Substitutions in a minibinder against a DUF7684 domain-containing protein

The target is a DUF7684 domain-containing protein.

Target sequence: MDGTVEYLWLPPDAIPPERTRSPYRAIVAVEIAVEAEWQARVSDWLVRSGCRYMMAWGIECSGWDDAVDMASLEGEGADVVMTTWHERDTLAEVFAFCAIAQHPMLELPHTLVLHVAGVADRARVLAGVQGAVAAGA

Starting binder sequence: VSSSKTFRFRLSEEYKKLALGLLYRKKQKGLILSARMIDENVIELEVDDSFIDRLLKIAEKLEMEEI

The two are predicted to dock like this:
Amino acid sequence: MDGTVEYLWLPPDAIPPERTRSPYRAIVAVEIAVEAEWQARVSDWLVRSGCRYMMAWGIECSGWDDAVDMASLEGEGADVVMTTWHERDTLAEVFAFCAIAQHPMLELPHTLVLHVAGVADRARVLAGVQGAVAAGA
Amino acid sequence: VSSSKTFRFRLSEEYKKLALGLLYRKKQKGLILSARMIDENVIELEVDDSFIDRLLKIAEKLEMEEI
């Protein structure tokens, strides 16, 4: 089954939009430092909106890994979010990782690319998706 | 001074693969200091004190039984 890729720009003070609770995976591409409280709110939103595998890249990506992990553990239920962080990779390498990464228990055909930045830039951020899709096809 | 505690868990067959993947990533991050299988479905973990609360929540969610 072919997966889908979504781009969402989220400036550091934004309120995340409502989403359905369909399971998905996320690449959180962080290009700006953010307040810890807002990071926690976004992380909670990811988990509550159905994220089950989160790959963090960029500024303080290890902290984003921790924030999502903590958000996933605060609720009741069996769903635990897989998280990774990619300090030494390019964003293109993270897309390549995402193309082959599999959640051990779930099929996650939808990928959200969450761009945390001061300015949106869909074309630049998604440039690596075409390479990863071509390699994975 | 950093301190740690040792835990032993029996892993559920249903969640074993997910649990091992998740625990291995925490070991890579230094939150779990050592991990070894001492039986087919029993893992022993040395855990940094800062991660204990999260580990216990993981264990509850993935049906890891402390022994």

All structures and binding effects described here are predicted by computation rather than measured in a laboratory.

What happens when R54L and K61Y are made together in the binder's second helix? The predicted effect is negative, so the starting design remains the current lead. Binder Arg54 forms salt bridges with target Asp66 and Asp69, while binder Lys61 hydrogen-bonds to the target backbone at Gly75 and Gly77. The mutant cannot be placed reliably on the target, and losing either positive side chain could be responsible.

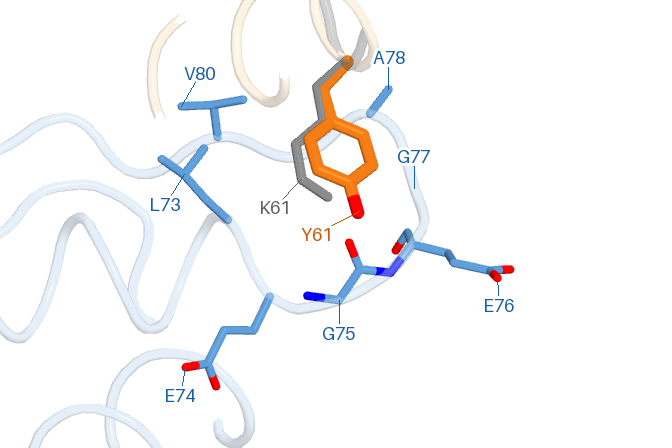
K61Y overlaid on the earlier pose near target Leu73, Gly75 and Gly77, with the old side chain gray, the new one orange and target residues blue. Here and below, any dashes link polar atoms that lie close in one sampled model; the text counts only contacts that most of the models share.

How do R25L and K26M, in the first helix, fare together? This mutant is a poorer predicted binder. In the current lead, Arg25 rests against target Thr84 and Lys26 pairs with target Asp69. Methionine cannot form that salt bridge, but the mutant's position is uncertain and the two effects cannot be separated.

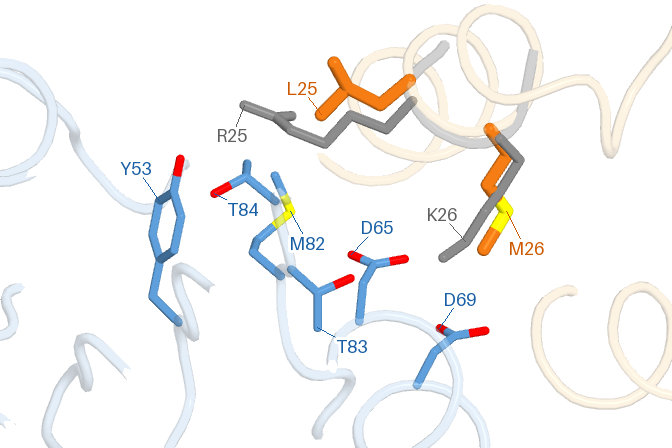
R25L and K26M overlaid on the earlier pose near target Asp69, Met82 and Thr84.

What if R25L comes with the loop substitution N41D? The predicted effect is positive, and this mutant becomes the current lead. Binder Leu25 keeps the contact with target Thr84 and adds target Met82, a suitable hydrophobic partner. Binder position 41 makes no lasting contact before or after, so the new packing is a plausible explanation, although neither substitution is tested alone.

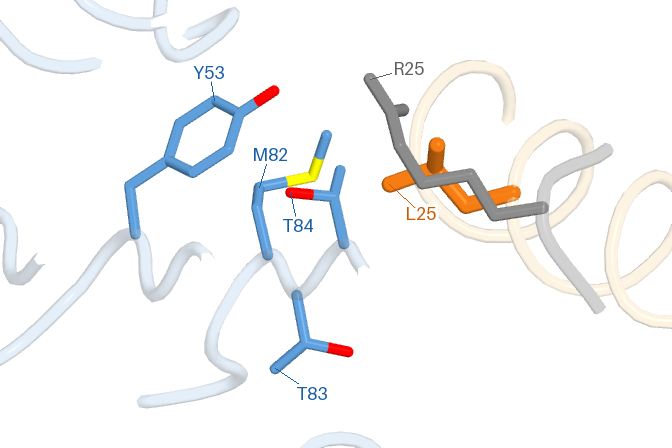
R25L beside target Met82 and Thr84.

What does Q28Y do in the first helix? By the model, the mutant is less likely to bind. Neither glutamine nor tyrosine touches the target consistently, so the contacts do not explain the result.

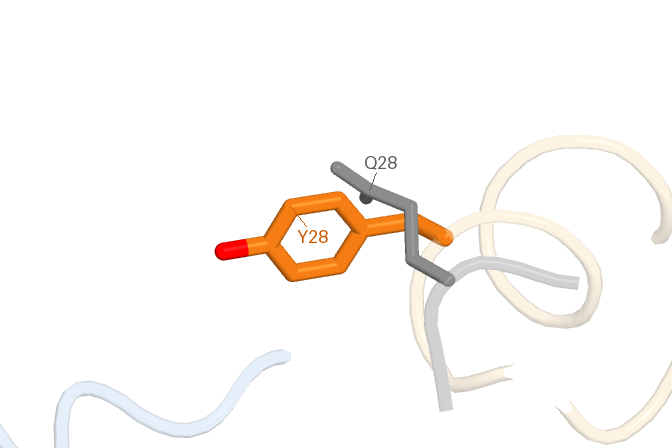
Q28Y, with no target residue near enough to draw.

How does the first helix respond to K26D? The predicted effect is strongly negative. Binder Lys26 loses its salt bridge to target Asp69, and no dependable bound arrangement emerges. Aspartate would put one negative charge near another, probably adding repulsion to the loss.

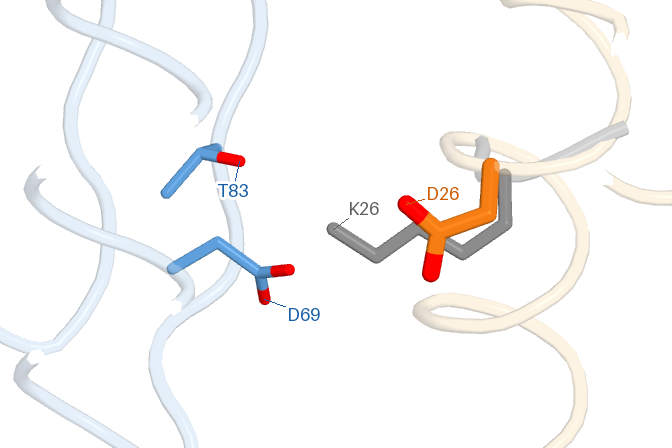
K26D overlaid on the earlier pose near target Asp69 and Thr83.

What comes of K29R in the first helix with R54N in the second? The result is a much poorer predicted binder. In the current lead, Lys29 pairs with target Asp65 and lies against target Trp85, while Arg54 bridges target Asp66 and Asp69. The mutant's contacts are unresolved. Short, neutral asparagine cannot replace those bridges, though the bulkier arginine at position 29 may also interfere.

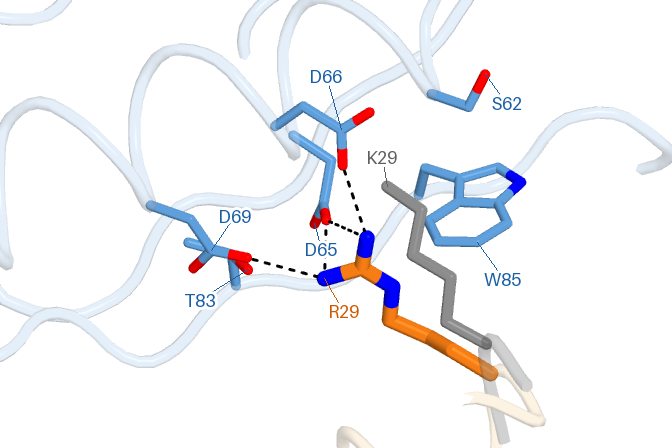
K29R near target Asp65, Asp66 and Trp85.

What is the effect of L22S in the first helix? It is predicted to be negative. Binder Leu22 sits against target Val80 and Met82, whereas serine only grazes them. A small polar side chain probably covers this hydrophobic patch poorly.

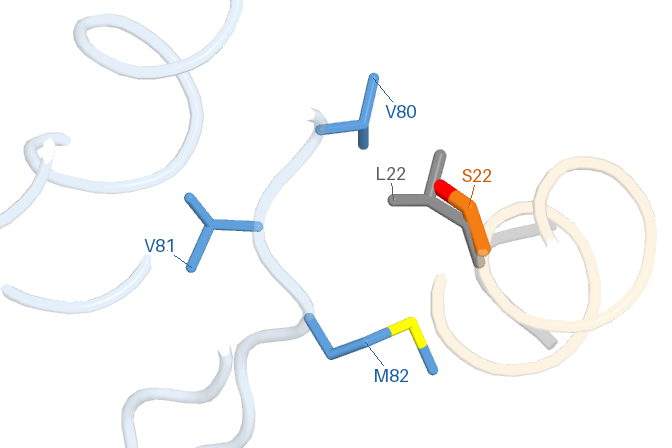
L22S beside target Val80 and Met82.

How does K26L fare? The model makes this mutant far less likely to bind. Leucine cannot pair with target Asp69, and the binder has no clear placement. Since neutral and acidic replacements both fare badly, the loss of lysine's own interaction seems to matter even without repulsion.

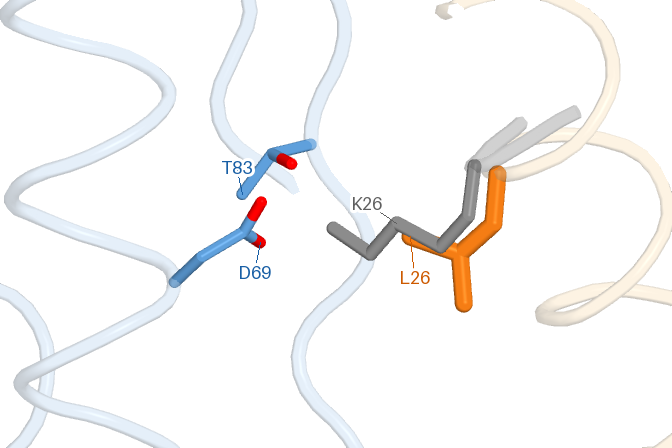
K26L near target Asp69 and Thr83.

What follows from G21W in the first helix? The mutant is a poorer predicted binder. Tryptophan presses against target Met82, which glycine hardly reaches, and binder Arg54 gains target Met70. However, binder Leu22 and Leu25 both lose target Met82, suggesting that the large ring displaces useful packing.

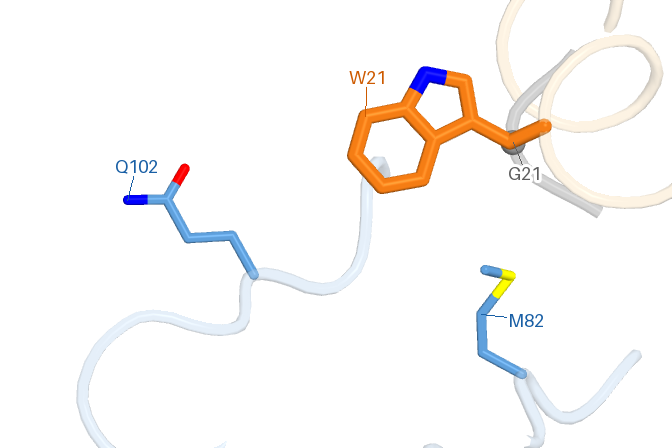
G21W near target Met82 and Gln102.

What about K57N with K61L, both in the second helix? Their predicted effect is strongly negative. Binder Lys57 only brushes target Leu73, but binder Lys61 lies across target Leu73 and Val80 and donates hydrogen bonds to the nearby loop backbone. Leucine's side chain cannot make those bonds, a possible cause, though both substitutions come together and the mutant's position is unclear.

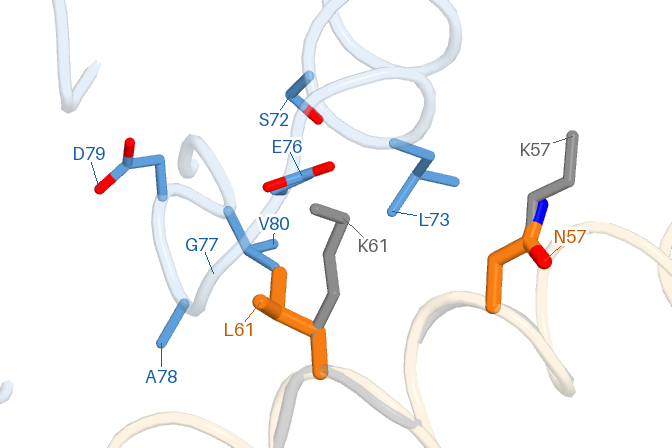
K57N and K61L overlaid on the earlier pose near target Leu73, Gly77 and Val80.

What does K57W do in the second helix? It gives a much better predicted binder, which becomes the current lead. Where lysine skims target Leu73, tryptophan lies against target Met70, Leu73 and Glu74 and hydrogen-bonds to the backbone of that leucine. Its broad ring, with an NH donor, appears well suited to this partly hydrophobic helix face.

Contacts shift elsewhere too. Binder Tyr15, Lys17 and Leu18 gain target Gly77, Met105 and Ala78, respectively, while binder Leu22, Lys29 and Arg54 lose target Val80, Asp65 and Leu73. The benefit may therefore partly reflect a change in how the whole binder sits.

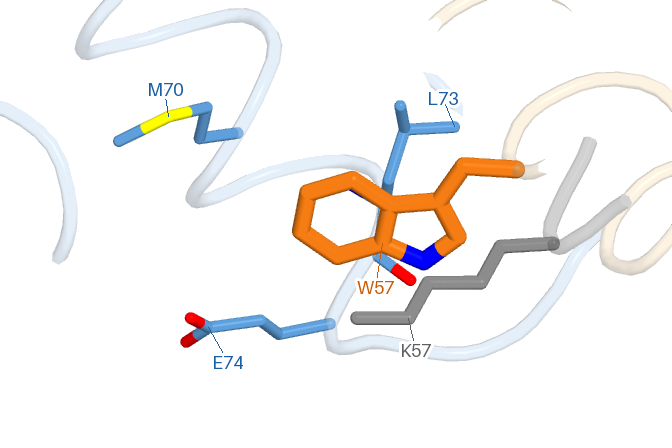
K57W beside target Met70, Leu73 and Glu74.

How does the neighboring substitution I58L turn out? By the model, binding becomes much less likely. Leucine keeps isoleucine's contact with target Leu73 and adds target Val80, and binder Arg54 regains target Leu73. Yet binder Lys17, Leu18 and Leu31 lose target Met105, Ala78 and Trp85, respectively. Different branching may shift the binder enough to trade distant contacts for local ones.

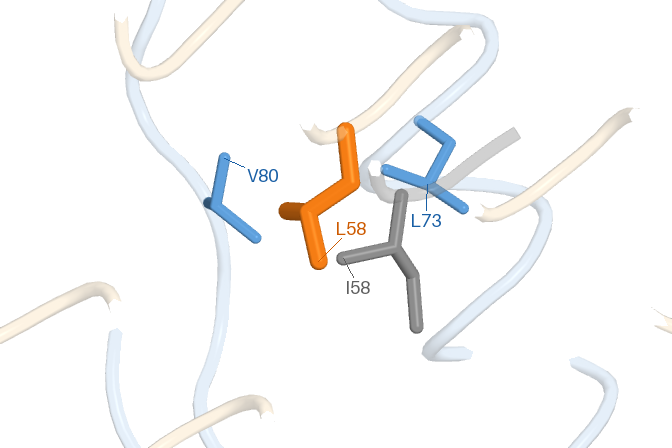
I58L beside target Leu73 and Val80.

What happens with G21A in the first helix and L31R in a loop? The predicted effect is strongly negative. In the current lead, Gly21 lies just within reach of target Met82 and Pro104, and Leu31 rests on target Trp85. No reliable complex emerges for the mutant. Crowding from alanine, a charge replacing hydrophobic packing, or both could be responsible.

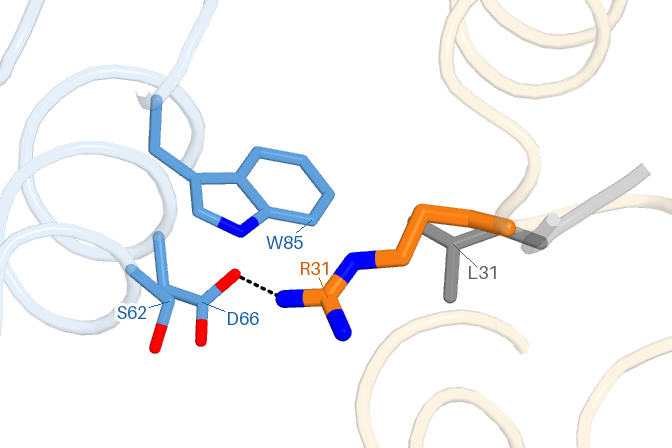
L31R near target Ser62, Asp66 and Trp85.

What does L25N do in the first helix? It yields a much poorer predicted binder. Binder Leu25 contacts target Met82, and with asparagine the bound position becomes uncertain. A polar amide is probably a poor partner for methionine, consistent with the original arginine also lacking that contact.

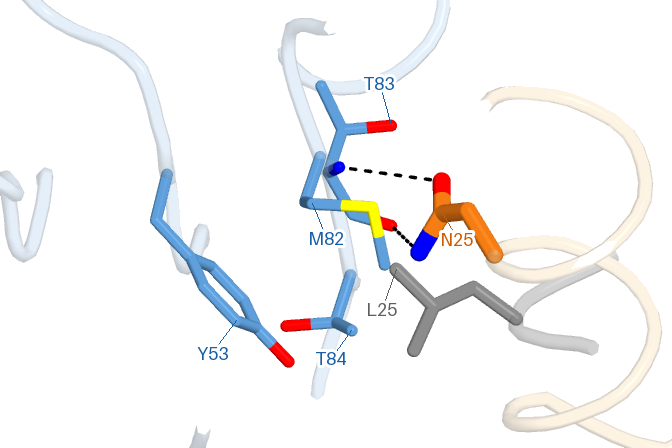
L25N near target Met82 and Thr84.

How does L22S fare now that the binder carries Trp57? The mutant is far less likely to bind, by the model, a larger setback than before. Binder Leu22 now rests on target Met82 alone, and the serine version cannot be positioned with confidence. In both settings, a hydrophobic side chain seems useful here.

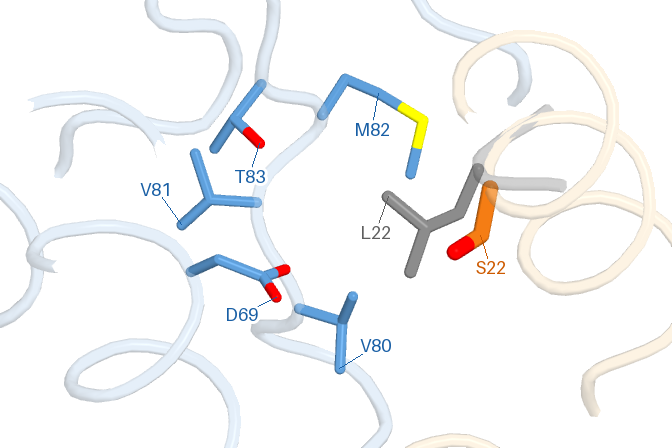
L22S overlaid on the earlier pose near target Val80 and Met82.

What results from combining L25N and K26Y? The predicted effect is strongly negative. In the current lead, Leu25 touches target Met82, while Lys26 bridges target Asp65 and Asp69 and hydrogen-bonds to target Thr83. The mutant's contacts cannot be assigned. Tyrosine lacks the charge for those bridges, but L25N alone is already very damaging, so tyrosine's share is unknown.

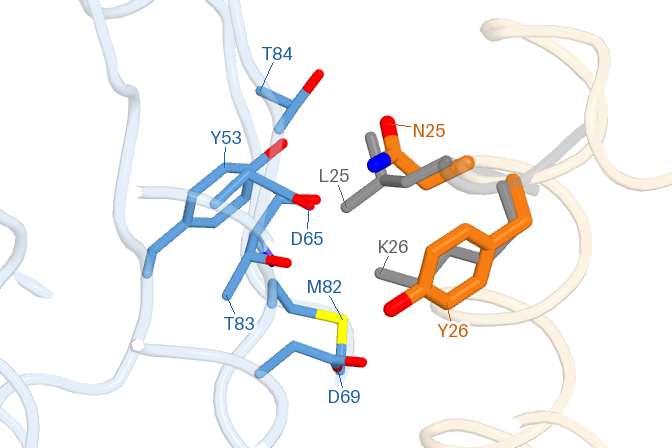
L25N and K26Y overlaid on the earlier pose near target Asp65, Asp69 and Met82.

The best design overall carries R25L, N41D and K57W. It is a much better predicted binder than the starting design, and its interface is modelled with confidence.

Final binder sequence: VSSSKTFRFRLSEEYKKLALGLLYLKKQKGLILSARMIDEDVIELEVDDSFIDRLLWIAEKLEMEEI

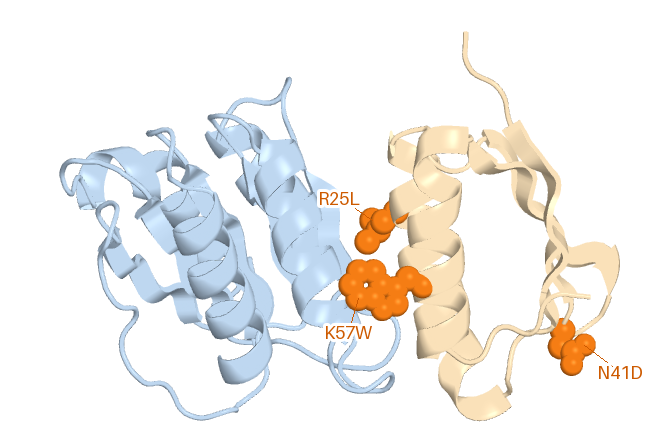
The final complex, with the target pale blue, the binder pale orange and the side chains from R25L, N41D and K57W as orange spheres.

The predictions favor a binder that combines hydrophobic packing with well-placed positive charge. On the binder, that means tryptophan at 57 and isoleucine at 58 against the target helix around Leu73, leucines at 22 and 25 against target Met82, and lysine at 26 facing target Asp65 and Asp69. Paired substitutions give less direct support for keeping binder Arg54 by target Asp66 and Asp69, binder Lys61 by the target's Gly75 loop, and binder Lys29 and Leu31 on target Trp85.

The predictions disfavor removing the positive charge at binder position 26, placing small polar residues at 22 or 25, and adding tryptophan at 21 or tyrosine at 28. They also caution against gaining a local contact at the expense of others, as even leucine in place of isoleucine does at 58.